# Fitting a minibinder to a fungal phosphatase

A tryptophan sits in a loop of a fungal magnesium-dependent phosphatase, on a surface it shares with threonines, arginines and several acidic side chains. That surface is the target for a 64-residue helical minibinder. All the structures and binding outcomes here are computed predictions, not laboratory measurements.

Target sequence: MVRKLVKSNAPPSASSLDTPLQCFTDSLPLPKLFVFDLDYTLWPFWVDTHVTPPIKASPDHTSAKDRSGESYAFYSEVPSVLAQLKSNGIKVGAASRTSAPDLGREMLRLLHVTDADGKKKKAIEFFDQLEIYPGSKITHFNKLQKSTGIRYEDMLFFDDEARNRNVESLGVKMCLVRDGVNRSEINRGVREWRQMHGHDTKSPTSADEKIDADTPVEADDEN

Starting binder: MKLSKEDAALKIFMAFVRFGFNAKDDLDNLSESSSEEKVEEVKNDIKEDLEMTSAFIKHVIDAL

Predicted structure:
């Protein structure tokens, strides 16, 4: 029985989080690198301002408490998003302007994520590259491009602050999130990235005829 | 649970610095050709950030 008003903050059921994200099931192109801001994108706090170090994980590593006794955790669907990106072999980066880079990394070490095999691992292990330091995110994305070799146009970026849209001048697609990352926001961001780059323009008639046998019309374009 | 006066002073200072840099970045998104809708959007973003900043500073003061 679902009591939405009484249980409005209840987490999604485990089985709904195990369902593959829609964007991973449709056989359309995917970004090669997903990049996340930290504060108010992966978790609902400012790590450099709200958190009073030191921090210590709860026994199950779903939260961390600071010196003042306040608890900090990911947005509820973030762990499953990170797990699904990793299990699909997609590279993941962080781009954060925080003035507390060491505390941001420590939070990612203390919070754990259960991977697709059911093993708990530190959240930081789900990131291939971390760019965490003050300044314009143009700098962060330049370094992400150099370290990964992934084209800017193959990057999808999630951030809660419109001021960071300056990275789009590089060719990165930014998806603005209001209430942090969740499954719906990931699916929307991929949809918008596909629209921007023409990865959703296959004719339904042409695509339908080619989907069963081989890569449709786009295979010749990649020559 | 109680903040030291040194920690509280630093948090208050950093909250104002954070607000100032974010407001400047928001204002840098405006030009003389910006629509009235864009100007209003930026003003509202700055006001919302000010409200969050003020609430946090008040929380810090209460924690002394």
């Amino acid at each position: 029985m679902v009591r939405k008003l009484v249980k409005s903050n209840a987490p999604p059921s485990a089985s709904s989080l195990d369902t593959p994200l829609q964007c991973f099931t449709d056989s359309l192109p995917l970004p090669k690198l997903f990049v996340f801001d930290l504060d108010y994108t992966l978790w609902p706090f400012w790590v450099d301002t709200h958190v009073t170090p030191p921090i210590k994980a709860s026994p199950d590593h779903t939260s961390a408490k600071d010196r003042s006794g306040e608890s900090y955790a990911f947005y509820s669907e973030v762990p499953s998003v990170l797990a699904q990106l990793k299990s699909n072999g997609i590279k993941v980066g962080a781009a954060s302007r925080t003035s507390a880079p060491d505390l941001g990394r420590e939070m990612l070490r203390l919070l754990h994520v259960t991977d697709a095999d059911g093993k708990k691992k530190k959240a930081i292990e789900f990131f291939d590259q971390l760019e965490i330091y003050p300044g314009s995110k143009i700098t962060h994305f330049n370094k992400l491009q150099k370290s990964t070799g992934i084209r800017y146009e193959d990057m999808l970026f999630f951030d809660d602050e419109a001021r960071n849209r300056n990275v789009e001048s590089l060719g990165v697609k930014m998806c603005l999130v209001r209430d942090g990352v969740n499954r719906s926001e990931i699916n929307r961001g991929v949809r918008e990235w596909r629209q921007m780059h023409g990865h959703d323009t296959k004719s339904p008639t042409s695509a339908d005829e080619k989907i069963d046998a081989d890569t449709p019309v786009e295979a010749d374009d990649e020559n | 649970m109680k903040l030291s006066k040194e920690d509280a002073a630093l948090k208050i200072f950093m909250a104002f610095v954070r607000f100032g840099f974010n407001a400047k970045d928001d204002l840098d998104n405006l030009s003389e050709s910006s629509s009235e809708e864009k100007v209003e959007e930026v003003k509202n973003d700055i006001k919302e950030d000010l409200e969050m900043t003020s609430a946090f500073i008040k929380h810090v003061i209460d924690a002394l």

The tryptophan is the target's W46, and the binder approaches the site with two helices. Each trial makes one or two swaps in the current lead, meaning the best design so far.

## Around the tryptophan loop

Trial 1. The binder's M52, on helix 2, rests against target Y40 and W46. If M52I is made, would you expect a stronger or weaker binder?

Result: Neither; predicted binding is comparable, and the starting design stays. Isoleucine keeps target W46 and trades Y40 for V2 and K4, while binder N22 loses a backbone hydrogen bond to target R163. One greasy side chain seems able to stand in for another.

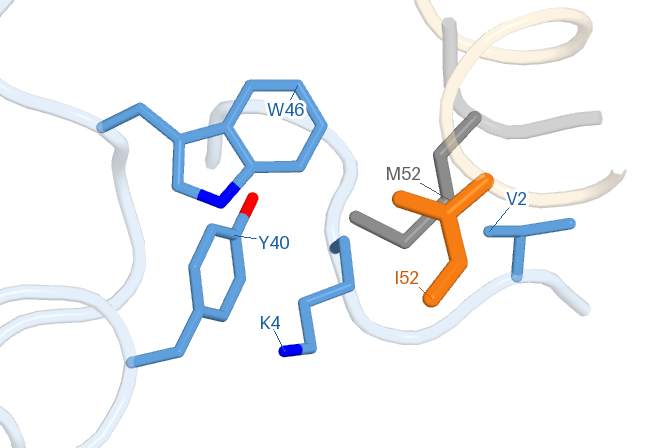
M52I near target Y40 and W46, with the old side chain gray, the new one orange and target residues blue. The close-ups each come from a single predicted structure, whose polar contacts are dashed; the text follows the consensus of the predictions, so the two can differ.

Trial 2. On helix 1, binder M14 only grazes target S99. True or false: M14R boosts predicted affinity.

Result: True, modelled affinity goes up, and this becomes the current lead. Arginine lies against target T49 and hydrogen-bonds to T52 and the V51 backbone. Binder K11 also gains a salt bridge to target D66. A long hydrogen-bond donor probably suits this loop's oxygen atoms better than methionine does.

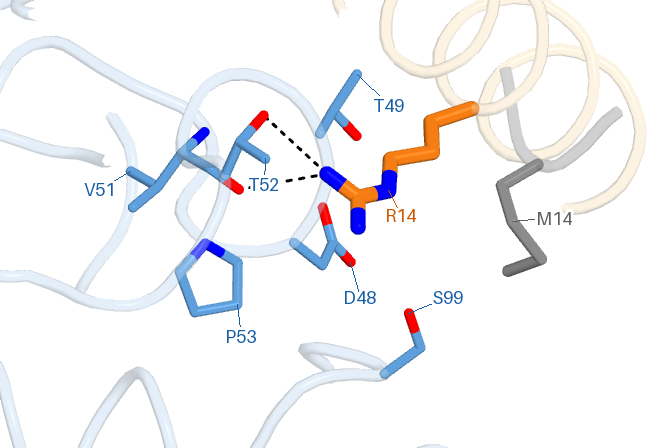
M14R beside target T49, V51, T52 and S99.

## Along both helices

Trial 3. Binder N22 leans on target R163, while binder T53 brushes target W46. Does the variant with N22Y and T53K still hold on as well in the model?

Result: No, it is predicted to hold on far less well, and both swaps are dropped. No reliable bound arrangement emerges, so there are no new contacts to read. The bulky ring, the added charge or both could be responsible.

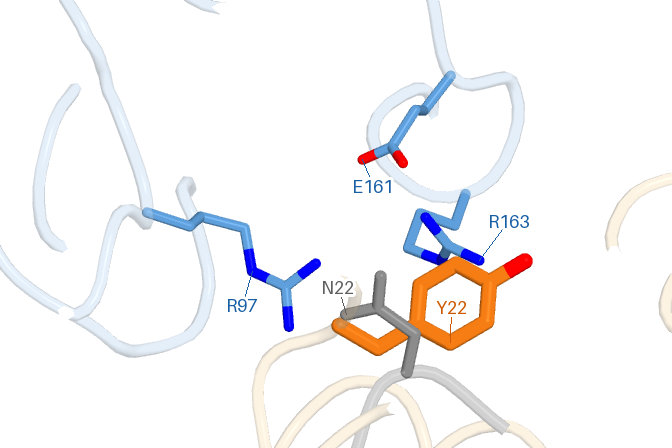
N22Y laid onto the earlier design's pose, near target R97, E161 and R163.

Trial 4. Binder D7 forms a salt bridge with target R67, and N29, also on helix 1, has no lasting partner. Is predicted binding gained or reduced with D7E plus N29D?

Result: Reduced in the model, so the current lead stands. Glutamate keeps the bridge, but binder K11 loses target D66 and binder R14 loses its hydrogen bonds to target V51 and T52. The longer acid may nudge the helix, though its effect cannot be separated from that of N29D.

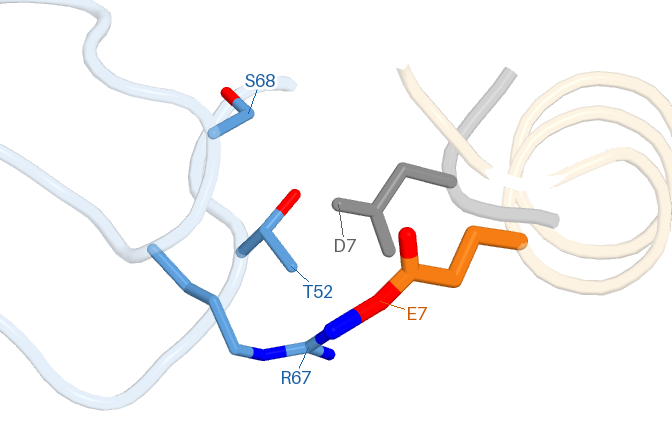
D7E beside target T52, R67 and S68.

Trial 5. In the current lead, binder M52 nestles against target R3, Y40 and W46. How would you categorise M52Q in the model: affinity-enhancing, affinity-reducing or affinity-neutral?

Result: Affinity-reducing, by prediction, and it is set aside. Of those three partners glutamine retains only W46, although binder D26 now presses against target R163. A neutral polar amide may be a poorer match than methionine for these aromatic surroundings.

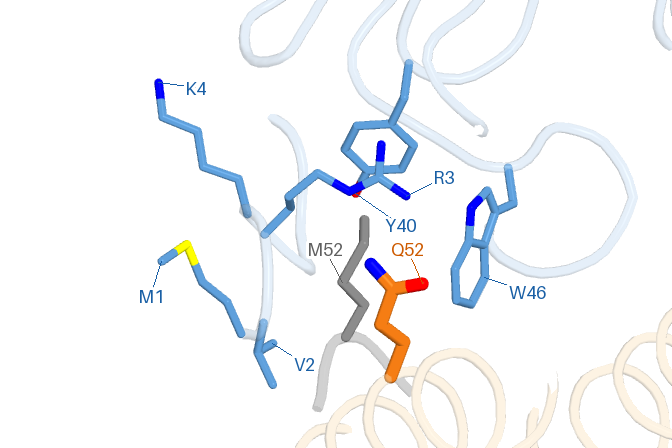
M52Q among target R3, Y40 and W46.

Trial 6. Binder N22 sits against target R163. With N22D, would you expect a stronger or weaker binder?

Result: Neither; computed binding is much as before, and the current lead keeps asparagine. Aspartate still touches target R163 but puts a negative charge near target E161. Attraction to one may offset repulsion from the other.

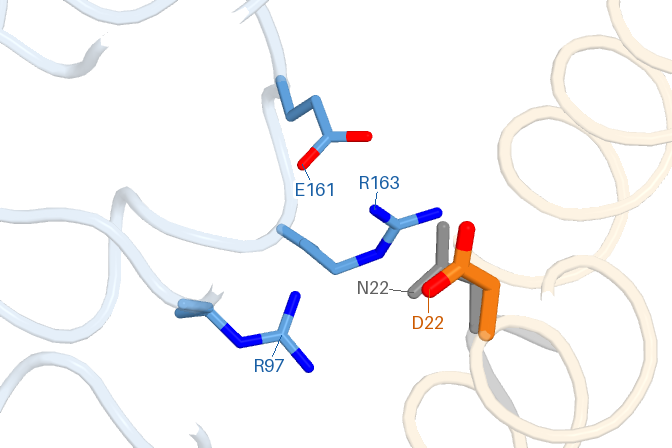
N22D near target R97, E161 and R163.

Trial 7. M52Y puts a ring where the binder's methionine meets target R3, Y40 and W46. True or false: it boosts predicted affinity.

Result: False; modelled affinity falls sharply, and methionine stays. Tyrosine leaves all three partners for target V2 and K4. Helix 1 picks up other contacts, but its K11 loses target D66 and its R14 loses its hydrogen bonds. The rigid ring probably cannot settle where methionine does.

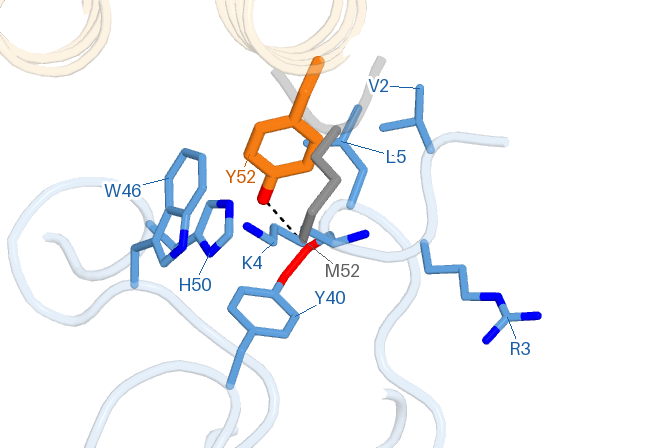
M52Y with target V2, K4, Y40 and W46.

Trial 8. Further along helix 2, binder H59 makes only glancing contact with target E70. Is the H59Y variant predicted to hold on as well as before?

Result: No, its computed grip is weaker, and it is discarded. Tyrosine likewise just skims target E70, while binder K11 loses its bridge to target D66 and binder R14 its hydrogen bonds. The local contacts do not explain those losses.

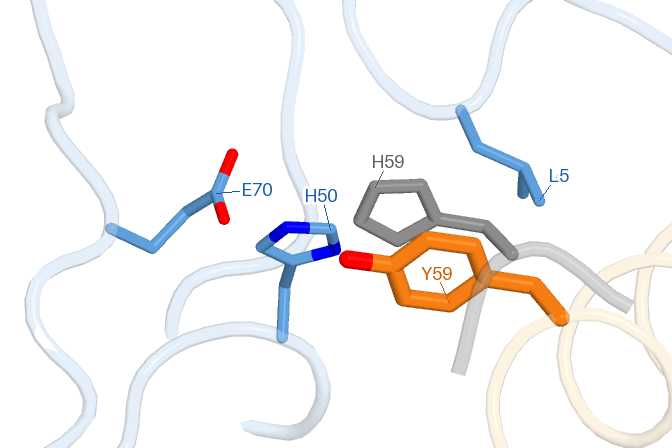
H59Y near target L5, H50 and E70.

Trial 9. Binder K11 hydrogen-bonds to target T52 and the H50 backbone, and pairs with D66. Is modelled binding gained or reduced with K11S?

Result: Reduced, by prediction, so lysine remains. Serine scarcely reaches target T49 and T52, and binder R14 also loses its bond to T52. The position appears to need lysine's length, its charge or both.

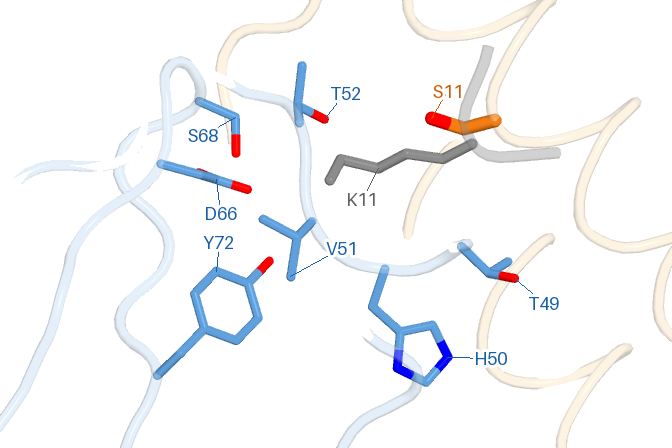
K11S facing target T49, H50, T52 and D66.

## The tryptophan and the charged patch beside it

Trial 10. M52R places a positive charge where binder M52 touches target R3, Y40 and W46. Would you expect it to be affinity-enhancing, affinity-reducing or affinity-neutral?

Result: Affinity-enhancing in the model, and M52R joins M14R in the current lead. Arginine keeps target Y40 and W46, adding a salt bridge to D160 and a hydrogen bond to the R178 backbone. Its flexible stem plausibly does methionine's job while its tip reaches the acid.

Binder E41 and D45 gain contacts too. Meanwhile, binder K11's bridge and R14's hydrogen bonds disappear, so losing those does not always mean weaker predicted binding.

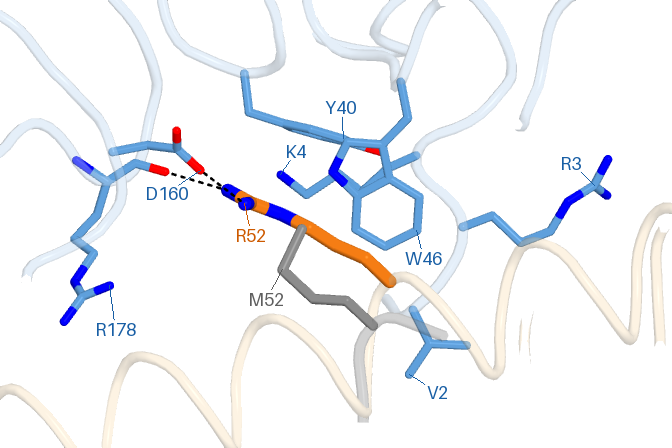
M52R with target Y40, W46, D160 and R178.

Trial 11. Binder E41, on helix 2, now touches target A162, bridges to R165 and makes a backbone hydrogen bond to R178. Would you expect E41Q to give a stronger or weaker binder?

Result: Weaker, the model says, and glutamate is kept. Glutamine merely brushes target A162, and binder D45 loses contacts as well, although binder K11 and R18 regain salt bridges. Removing the charge that pairs with target R165 is a likely cause.

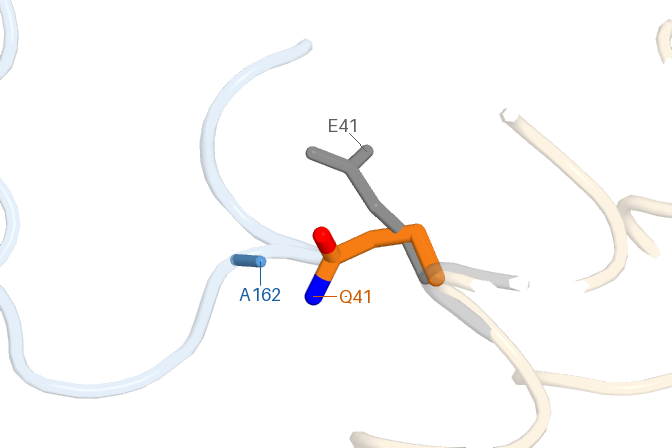
E41Q near target A162, with the old binder laid onto the new pose.

Trial 12. On helix 1, binder R18 lies against target W46. True or false: R18Y raises predicted affinity.

Result: False; computed affinity goes down, and arginine stays. Tyrosine touches target W46 and T49 and hydrogen-bonds to W46, while binder K11 recovers target D66, so the contacts do not explain the drop. Losing a positive charge near target E161 may matter.

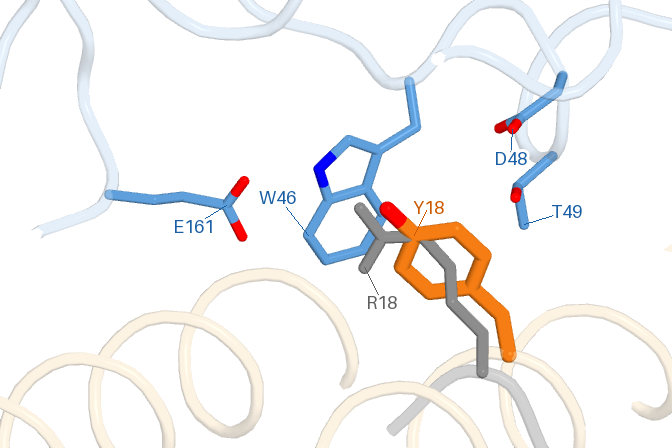
R18Y beside target W46, T49 and E161.

Trial 13. Binder D25 only skims target R97 and R163. Binder D45 touches target E161 and A162, hydrogen-bonds to the A162 and R163 backbones, and bridges to R178. With D25E and D45Y, does the modelled binder still hold on as well?

Result: Yes, and it is predicted to hold even better, so both swaps enter the current lead. Binder E25 forms a salt bridge with target R97, and binder Y45 lies over target A162 and R163. The pose shifts: binder K11 regains target D66 and R14 engages target T49, while binder E41, R52 and H59 lose links to target R165, R178 and E70, respectively. Extra reach and a broad ring may both help, but neither swap can be credited alone.

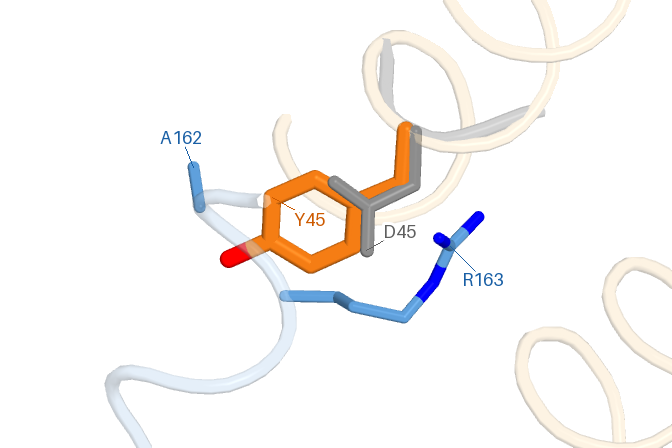
D45Y beside target A162 and R163, with the old binder laid onto the new pose.

Trial 14. Binder D26 forms a salt bridge with target R163, and binder Y45 covers target A162 and R163. Is predicted binding gained or reduced with D26Y plus Y45R?

Result: Greatly reduced in the model, and the pair is rejected. Binder Y26 touches target R163 and hydrogen-bonds to E161, while binder R45 bridges to target D160 and E161. But the pose moves, and binder R14 lets go of target T49 and T52. The new pairings may come at the cost of the wider fit, and either swap could be responsible.

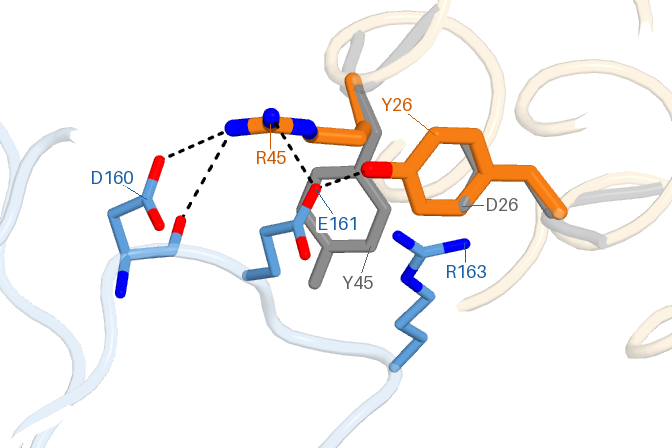
Y45R and D26Y near target D160, E161 and R163, with the old binder laid onto the new pose.

Trial 15. Binder R52 rests on target W46 and bridges to D160 and E161. Is R52H expected to be affinity-enhancing, affinity-reducing or affinity-neutral?

Result: Affinity-reducing, as computed, so arginine is retained. Histidine keeps target W46 but loses both bridges, probably because it is shorter and mostly uncharged.

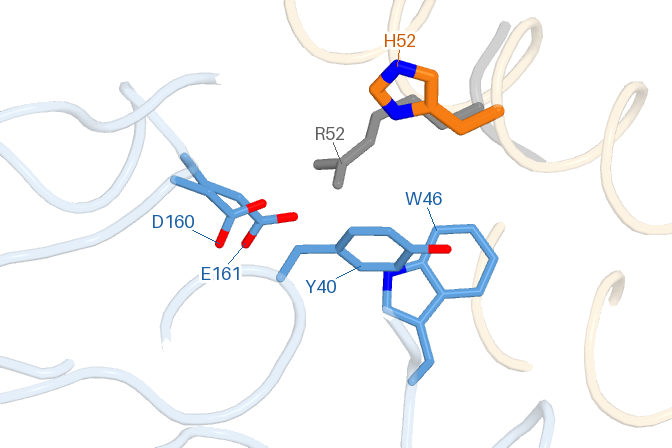
R52H with target Y40, W46, D160 and E161.

## What this surface wants from a binder

The best design comes from trial 13 and carries M14R, D25E, D45Y and M52R. It is predicted to bind far better than the start, with a confidently modelled interface.

Final binder: MKLSKEDAALKIFRAFVRFGFNAKEDLDNLSESSSEEKVEEVKNYIKEDLERTSAFIKHVIDAL

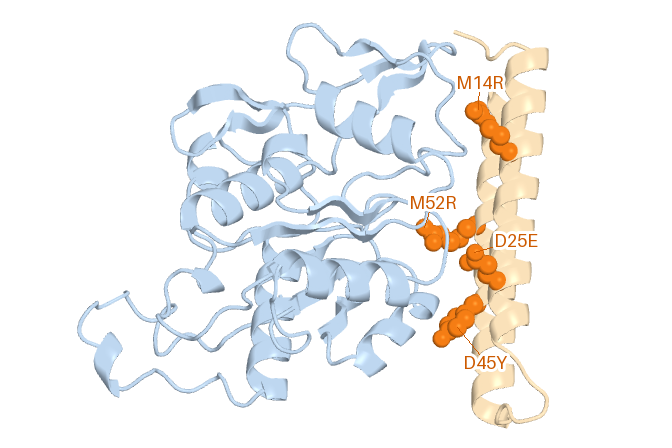
The whole final complex, with the target pale blue, the binder pale orange and side chains that differ from the start as orange spheres.

The predictions favor long, positive side chains along helix 1. Binder K11 and R14 donate hydrogen bonds to the target's T49 to T52 loop, with K11 also pairing with target D66 and E70. Around target W46, binder R18 and R52 both lie against the ring and reach nearby acids, while binder F56, never varied, supplies aromatic packing.

The target's arginines are met by acids: binder D7, E25 and D26 pair with target R67, R97 and R163, respectively. Binder Y45, favored together with E25, covers target A162 and R163.

The predictions argue against shortening binder K11, putting tyrosine at 18, 52 or 59, or using glutamine or histidine at 52. Neutralising binder E41 is also unfavorable in the pose where it pairs with target R165. Above all, they favor judging a swap by the whole interface, since new local bonds can accompany a worse design.